Interviewer: The target is a putative integron gene cassette protein from bacteria.
Target sequence: MPAVSVQITRYVDDHFPGFVECVIVDALGATHTFVEKVPVVSAESLSAASTYPCSGEIECEICREWQDAEGLAFSNVRIESPWGVESTSGEAEFTVSSSQLRHAGPCV
Starting nanobody binder: EVQLVESGGGLVQAGGSLGLSCSASGLIFSLSKMGWYRQAPGKQREFVARIYVEGVILYADTVKGRFTISRDNAKNTVYLQMNSLKPEDTAVYYCSSIGPNFRKYWGQGTLVTVSS

This is the structural model for those sequences.
Amino acid sequence: MPAVSVQITRYVDDHFPGFVECVIVDALGATHTFVEKVPVVSAESLSAASTYPCSGEIECEICREWQDAEGLAFSNVRIESPWGVESTSGEAEFTVSSSQLRHAGPCV
Amino acid sequence: EVQLVESGGGLVQAGGSLGLSCSASGLIFSLSKMGWYRQAPGKQREFVARIYVEGVILYADTVKGRFTISRDNAKNTVYLQMNSLKPEDTAVYYCSSIGPNFRKYWGQGTLVTVSS
């Protein structure tokens, strides 16, 4: 399952299962903010006592890939799939640099 | 064919209360994450509250302790009870859903005006 890299910026809510704020910077340099359950963005057991910022990722669906005239690779992604993730403004589809993505491994 | 229809908006004095509801059709409501967003004039739409399929709830910091989201799966309806309303709560309130098809749907909005 592909995943987009995020920066987890702070712990925001201790109600089960714990919530963190994280950000994605899109291909145009715009920052998108998310508040999500810790397990959705991290394999670590994050808490208010953890060190921030830290790295995380959100699984996503890659809808389109292309290169620009300079050979830079871009991807359009939907983060709604598979965890139903959306930004604090209700957006869930973004254009990112392909370098921000962890693709599914080679053929299994 | 998916429809989300908000109701319950209106004019209320600061410190008052108002209950919103959102009736859903054309989707599998019990398998849908439901949420409320709001947009004040000239501002970006912002998250208010969401309720996950398993019953986990998240509120925006600005509404914690004042607003309560709930759902009734038998009625395909999600609610937002708003208490201790402030003028800065004035906005169009939108219902939203994400179901098992991972498509996001929006209602038309209902206007809430909080006067001082």
Structures and binding outcomes alike are calculated here, not measured. Residues are numbered sequentially along each chain. The first candidate carries Arg50Tyr, in the binder's CDR2. What does the arginine do before the change?

Designer: Its side chain hydrogen-bonds to the backbone of target Val35 and forms a salt bridge with target Glu36. The substitution gives up that positive charge for an aromatic ring. Even so, the candidate outperforms the starting design in silico, and Arg50Tyr is carried forward. Tyr50 now lies against target Glu86, while the binder's Lys33 picks up a salt bridge with Glu36. That new pairing may offset the lost arginine, though this is an inference. Nearby, binder Tyr37 gains a hydrogen bond to the backbone of target Ser87, and binder Ile98 reaches target Glu80.

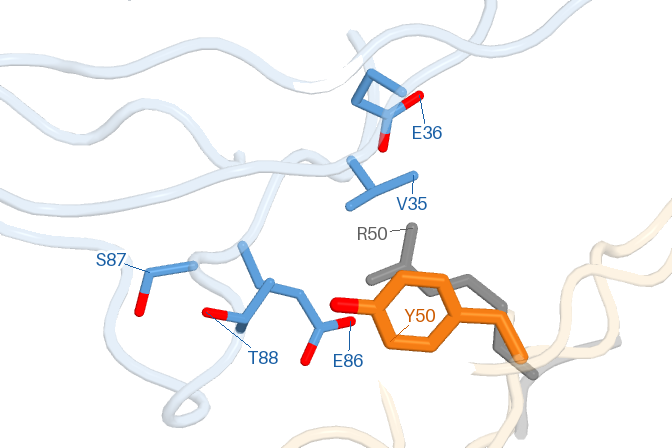
Close-up of Arg50Tyr near target Val35, Glu36, Glu86, Ser87 and Thr88, with the old side chain gray, the new one orange and the target's residues blue. Dashes in these pictures mark polar contacts in a single prediction; the discussion ignores those that don't recur across predictions.

Interviewer: Next is Ile98Thr, in CDR3. What is the isoleucine touching?

Designer: It packs against Glu80, Gly84 and Glu86 in the target's loops. Threonine is smaller and more polar. With it, the candidate is less likely to bind, by the model, so Ile98 stays. Thr98 makes only marginal contact with Gly84 and Glu86, probably because it offers less nonpolar surface. Two hydrogen bonds elsewhere also vanish, from Tyr37 to Ser87 and from Phe102 to Arg78, while Lys64 gains one to the backbone of target Val12.

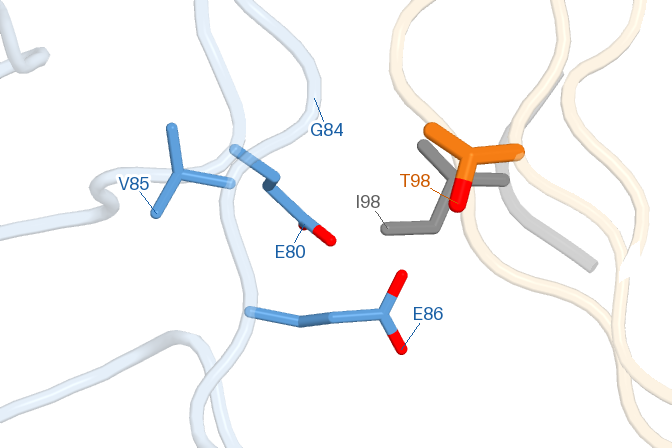
Close-up of Ile98Thr near target Glu80, Gly84, Val85 and Glu86.

Interviewer: The following candidate returns to position 50 with Tyr50Asn. What is at stake there?

Designer: The tyrosine's packing against target Glu86. Asparagine is polar and much smaller, with no ring. Predicted affinity decreases sharply, and the best design so far keeps Tyr50. The model cannot place the asparagine variant reliably, so there are no new contacts to interpret. A plausible reading is that the short side chain cannot replace the surface the ring supplies.

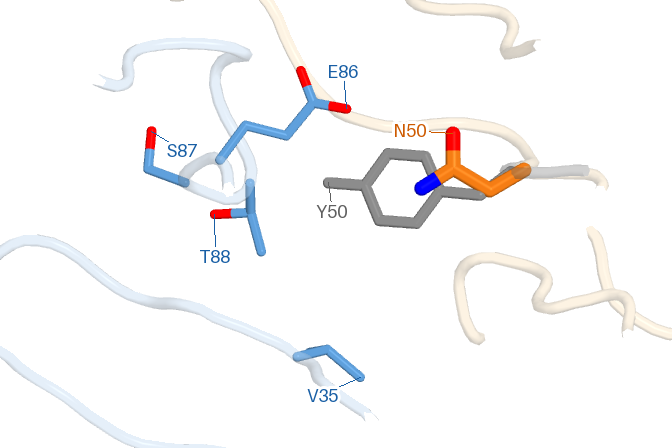
Close-up of Tyr50Asn near target Val35, Glu86, Ser87 and Thr88.

Interviewer: Then Ile98Phe. The isoleucine packs on Glu80, Gly84 and Glu86; does a larger nonpolar group suit the same place?

Designer: The calculation strongly disfavors it, and Ile98 remains. No trustworthy binding arrangement emerges for this variant, so its contacts can't be described. Phenylalanine is nonpolar too, which suggests that its bulk is the problem rather than its polarity.

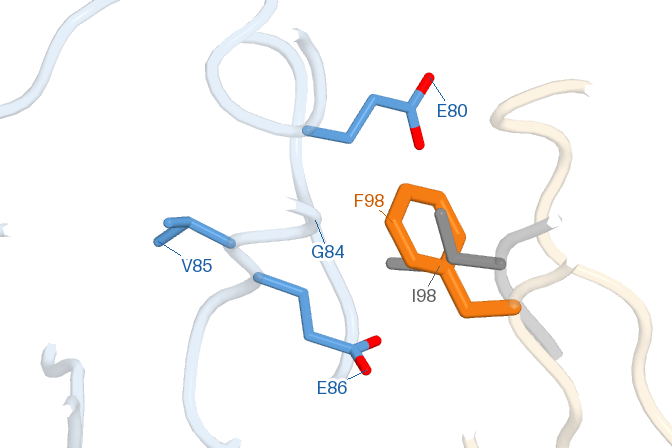
Close-up of Ile98Phe near target Glu80, Gly84, Val85 and Glu86.

Interviewer: Phe29Val moves to CDR1. Which part of the target does Phe29 meet?

Designer: None, in any steady way. The substitution trims a large aromatic side chain to a small aliphatic one, away from the interface. This candidate is favored by the calculation over the best design so far, so Phe29Val joins Arg50Tyr. Val29 has no steady target contact either, and nothing else in the interface is seen to shift. The contacts therefore leave the gain unexplained.

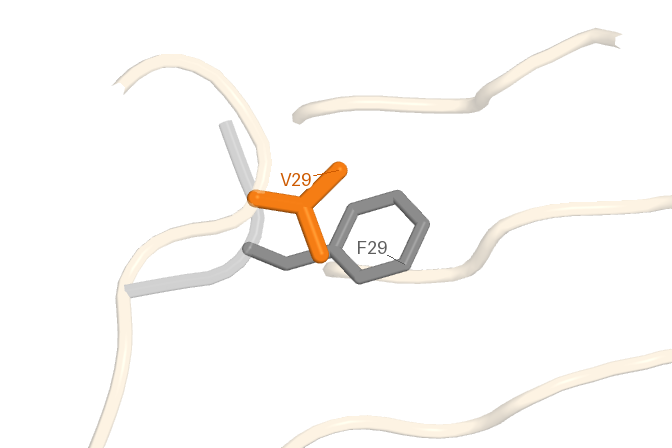
Close-up of Phe29Val, with no target residue close enough to be drawn.

Interviewer: Lys104Gly is in CDR3. What does the lysine contribute?

Designer: A salt bridge with target Glu86, plus packing against target Gly90. Glycine has no side chain to do either job. The candidate is far less likely to bind, by the model, and Lys104 is retained. The prediction offers no dependable pose for the glycine version. Loss of the positive charge opposite Glu86 is the likeliest reason, though glycine's added backbone flexibility could also matter.

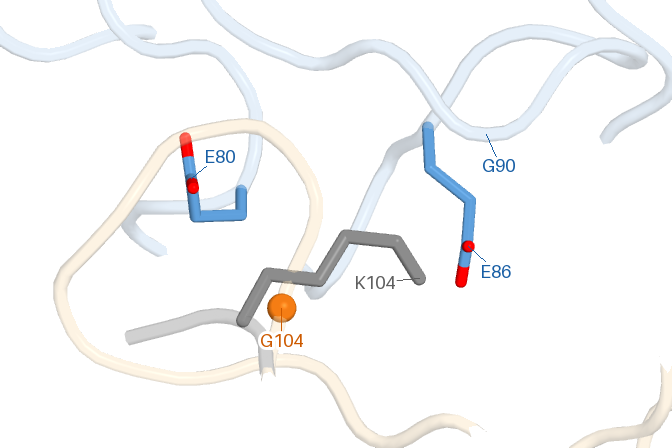
Close-up of Lys104Gly, the variant laid onto the earlier design's pose, near target Glu80, Glu86 and Gly90.

Interviewer: Tyr52Met takes us back to CDR2. What does Tyr52 hold?

Designer: It hydrogen-bonds to target Glu36 and packs on both Glu36 and Lys37, in one of the target's strands. Methionine keeps some length and nonpolar character but drops the ring and the hydroxyl. It badly underperforms the best design so far in silico, so Tyr52 stays. Met52 still packs on Lys37, but its contacts with Glu36 are gone. The likely cost is the loss of a polar partner for that acidic residue.

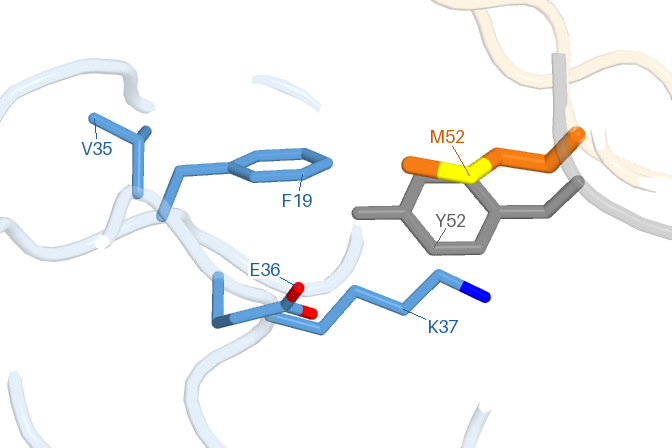
Close-up of Tyr52Met near target Phe19, Val35, Glu36 and Lys37.

Interviewer: Leu58Tyr is also in CDR2. What surrounds the leucine?

Designer: Target Phe19 and Val35, a nonpolar pair on the target's strands. Tyrosine is larger and carries a polar hydroxyl. The substitution is expected to reduce affinity by a wide margin, and Leu58 is kept for now. Curiously, Tyr58 touches more of the target, adding Val12 and Asp13 to Phe19 and Val35. Meanwhile, Tyr52 loses its hydrogen bond to Glu36 and its packing there. The bulkier residue may disturb its neighbor, so extra contact at one position need not help overall.

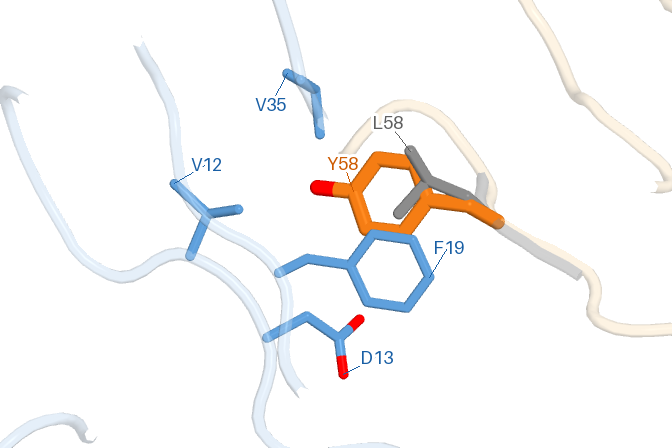
Close-up of Leu58Tyr near target Val12, Asp13, Phe19 and Val35.

Interviewer: Glu54Asp is a gentler edit in CDR2. What does the glutamate do?

Designer: It forms a salt bridge with target Lys37. Aspartate carries the same negative charge on a shorter side chain. Predicted affinity is essentially unchanged, and the substitution isn't carried forward. Asp54 preserves the salt bridge, and Val56 gains packing on Lys37. Keeping the charge is probably what keeps the candidate level.

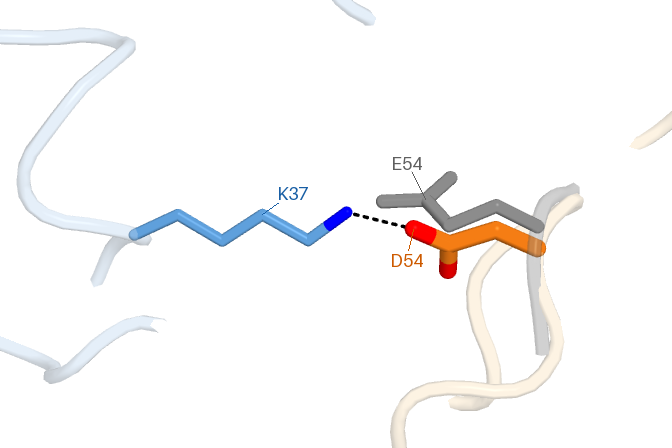
Close-up of Glu54Asp near target Lys37.

Interviewer: Ser96Val concerns a small CDR3 residue. Does the serine have much of a role at the interface?

Designer: Only a glancing contact with target Glu86. Valine is bulkier and nonpolar. By the model, this candidate is much less likely to bind, and Ser96 stays in place. The calculation doesn't settle on a credible pose, so the slight contact of the original can't explain so large a drop. One possibility is that there is little room or tolerance here for a larger nonpolar group.

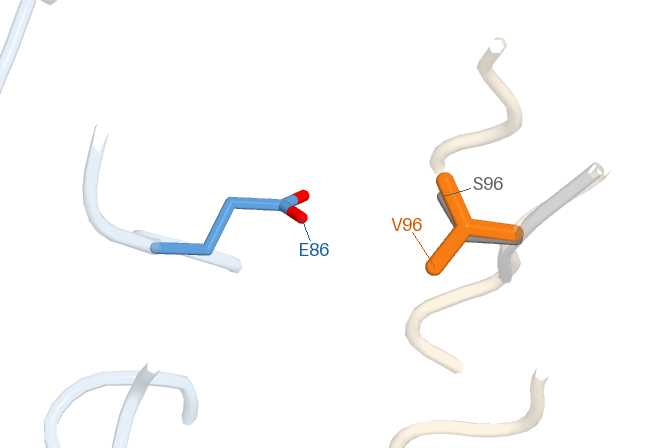
Close-up of Ser96Val, the variant laid onto the earlier design's pose, near target Glu86.

Interviewer: Leu58Val revisits the residue that packs on target Phe19 and Val35. What happens when it is made slightly smaller?

Designer: The candidate is expected to enhance affinity relative to the best design so far. Leu58Val is therefore carried forward with Arg50Tyr and Phe29Val. Val58 still packs on Phe19 and Val35. Around it, Tyr37 adds packing on Thr88, Phe47 adds packing on Val35, and Lys64 gains a hydrogen bond to the backbone of Val12, all on the target. A compact nonpolar side chain seems to keep the local contact while leaving room for its neighbors.

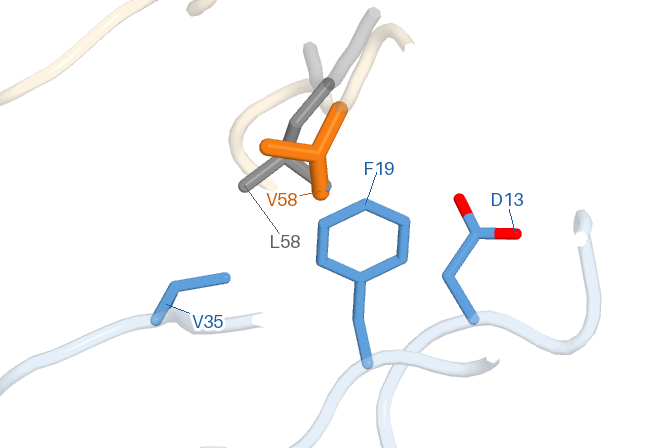
Close-up of Leu58Val near target Asp13, Phe19 and Val35.

Interviewer: Now Glu54Tyr, at the position that forms a salt bridge with target Lys37. Can an aromatic ring stand in for the acid?

Designer: Not according to the calculation, which heavily disfavors it. Glu54 stays. The tyrosine version has no well-defined predicted pose, so replacement contacts can't be named. Tyrosine lacks the negative charge that pairs with Lys37, which is the simplest explanation and agrees with aspartate holding level.

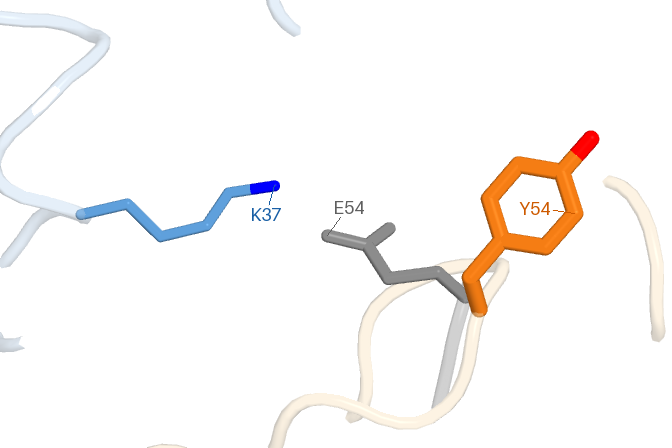
Close-up of Glu54Tyr, the variant laid onto the earlier design's pose, near target Lys37.

Interviewer: Ile98Val is a small trim in CDR3, where the isoleucine packs on Glu80, Gly84 and Glu86. Is valine close enough?

Designer: It underperforms in silico, so Ile98 is retained. Val98 has only faint contact with Gly84 and Glu86, and the packing on Glu80 disappears. Valine is nonpolar, like isoleucine, but smaller, so lost reach is a reasonable explanation.

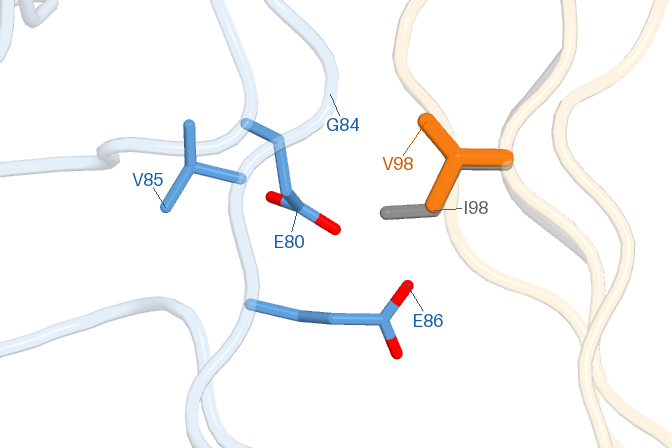
Close-up of Ile98Val near target Glu80, Gly84, Val85 and Glu86.

Interviewer: Phe102Tyr adds a hydroxyl to a CDR3 ring. What does the phenylalanine contact?

Designer: It packs on target Glu80, Ser81 and Pro82, and its backbone hydrogen-bonds to target Arg78. The swap leaves predicted affinity about where it was, and Phe102 remains in the best design so far. Tyr102 reproduces the same contacts, including the one made by the backbone. The shared aromatic ring probably accounts for that, with the hydroxyl bringing no visible new partner.

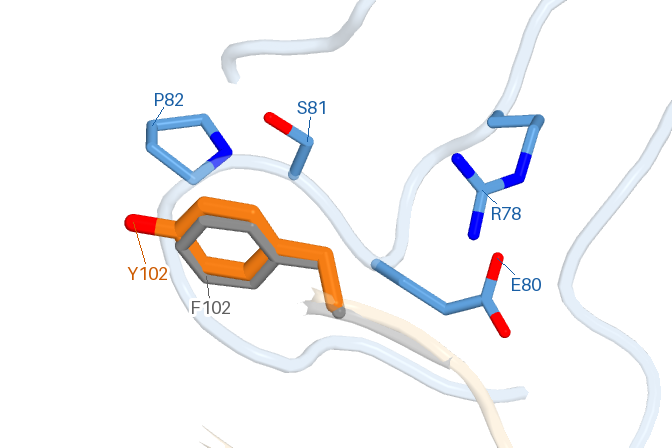
Close-up of Phe102Tyr near target Arg78, Glu80, Ser81 and Pro82.

Interviewer: Ser96Phe puts a large ring where serine just grazes target Glu86. How does that fare?

Designer: Predicted affinity decreases by a large amount, and the serine stays. Again the model gives no pose worth relying on. Phenylalanine, like valine, is larger and less polar than serine, so either property could be at fault; the contacts don't separate them.

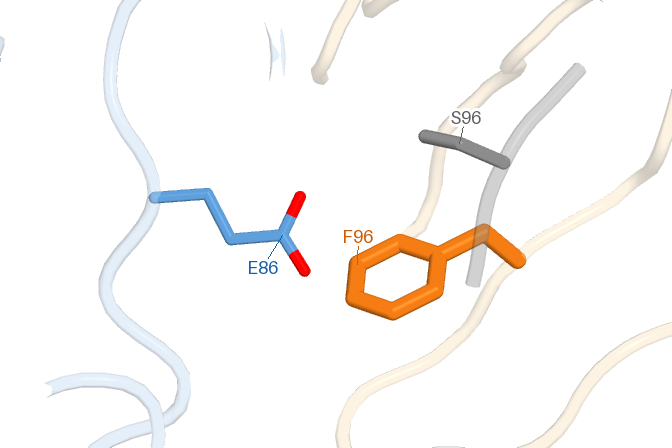
Close-up of Ser96Phe near target Glu86.

Interviewer: Tyr50Arg puts the starting residue back, now alongside Phe29Val and Leu58Val. Tyr50 packs on target Glu86. Does the arginine recover its old partners?

Designer: It does: the side chain again hydrogen-bonds to the backbone of Val35 and forms a salt bridge with Glu36. Yet the candidate is far less likely to bind than the best design so far, by the model, and Tyr50 stays. Other contacts disappear: Tyr37 with the Ser87 backbone, Phe47 with Val35, and Tyr52's packing on Glu36. The restored charge pair apparently doesn't compensate for the tyrosine's packing and these neighboring contacts.

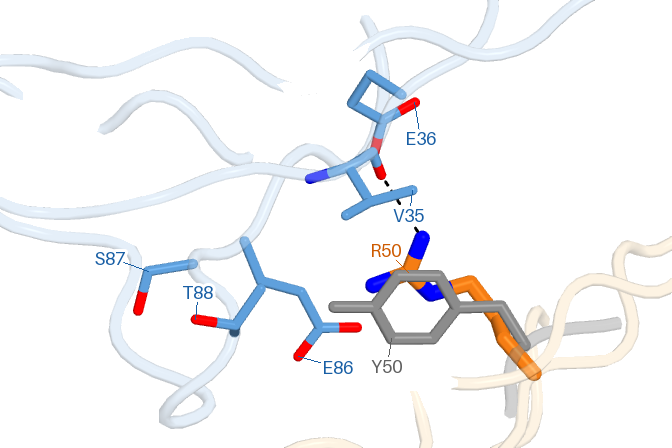
Close-up of Tyr50Arg near target Val35, Glu36, Glu86, Ser87 and Thr88.

Interviewer: Ile57Thr is in CDR2. Is the isoleucine an important contact?

Designer: It only skims target Phe19. Threonine is more polar and slightly smaller. The calculation sees no real difference between the two, and Ile57 is kept. Thr57 remains at the edge, lightly touching Phe19 and also His15. With so little contact before or after, a neutral result is unsurprising.

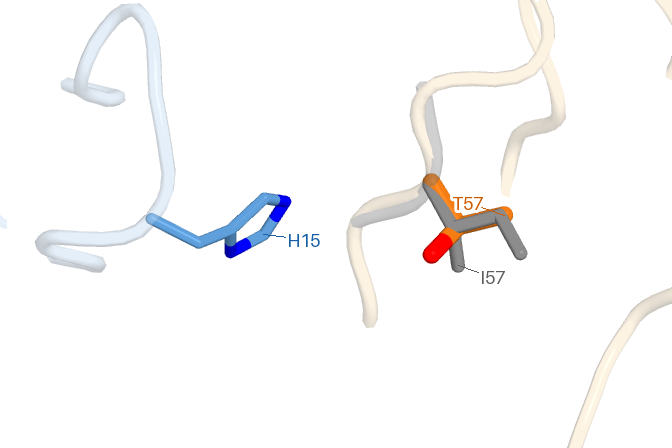
Close-up of Ile57Thr near target His15.

Interviewer: And Ile57Met, which swaps that same peripheral side chain for a longer, flexible one?

Designer: It neither outperforms nor underperforms in any meaningful way in silico, so the isoleucine stays. Met57 has the same slight contact with Phe19. The extra length finds no additional partner, which probably explains the level result.

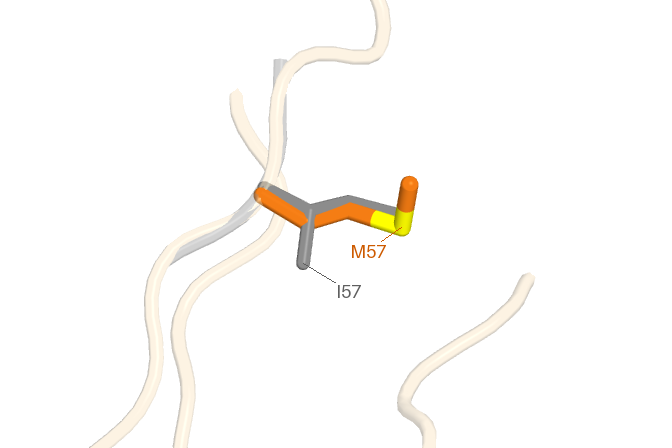
Close-up of Ile57Met, with no target residue close enough to be drawn.

Interviewer: Which sequence ends up as the overall best?

Designer: The one combining Arg50Tyr, Phe29Val and Leu58Val, which the calculation favors by a wide margin over the starting design.
Final binder sequence: EVQLVESGGGLVQAGGSLGLSCSASGLIVSLSKMGWYRQAPGKQREFVAYIYVEGVIVYADTVKGRFTISRDNAKNTVYLQMNSLKPEDTAVYYCSSIGPNFRKYWGQGTLVTVSS

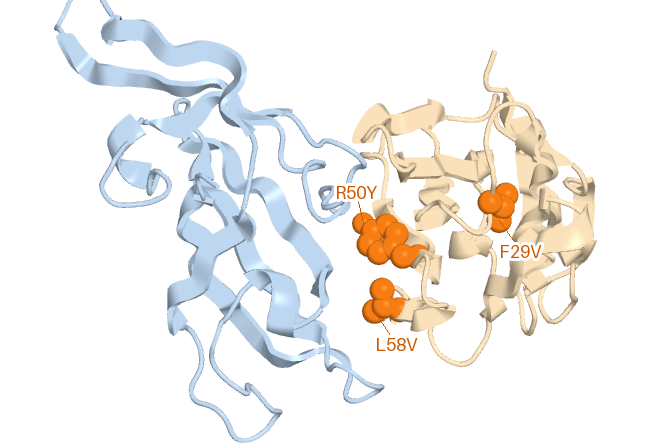
The whole final complex, with the target pale blue, the binder pale orange and the side chains that differ from the start shown as orange spheres.

Interviewer: What does this target want from a binder?

Designer: The predictions favor matching its charges while keeping nonpolar contacts compact. Glu36 and Glu86 on the target call for positive or hydrogen-bonding partners. In the final model, Lys33 pairs with both, Lys104 pairs with Glu86, and Tyr52 hydrogen-bonds to Glu36. Replacing Lys104 with glycine or Tyr52 with methionine is strongly disfavored; Lys33 itself is untested. Target Lys37 wants a negative charge at position 54: glutamate and aspartate perform alike, whereas tyrosine does far worse.

Size matters as much as charge. Position 58, facing Phe19 and Val35, favors valine over leucine and strongly disfavors tyrosine. Position 98 favors isoleucine: valine and threonine lose packing, while phenylalanine fares worse still. At position 50, tyrosine is preferred to both arginine and asparagine, even though arginine forms a salt bridge. Position 102 accepts either phenylalanine or tyrosine, consistent with a need for an aromatic ring, though no other type is tried.

Interviewer: And what is best avoided?

Designer: Larger nonpolar groups at position 96, where both valine and phenylalanine are strongly disfavored, and any assumption that more contacts mean stronger predicted binding. Leu58Tyr gains contacts and still falls well behind. Position 57 tolerates threonine or methionine without benefit, so it offers little leverage among the options tried. Phe29Val is a reminder that a residue with no steady target contact can still shift the prediction, here for reasons the contacts do not reveal.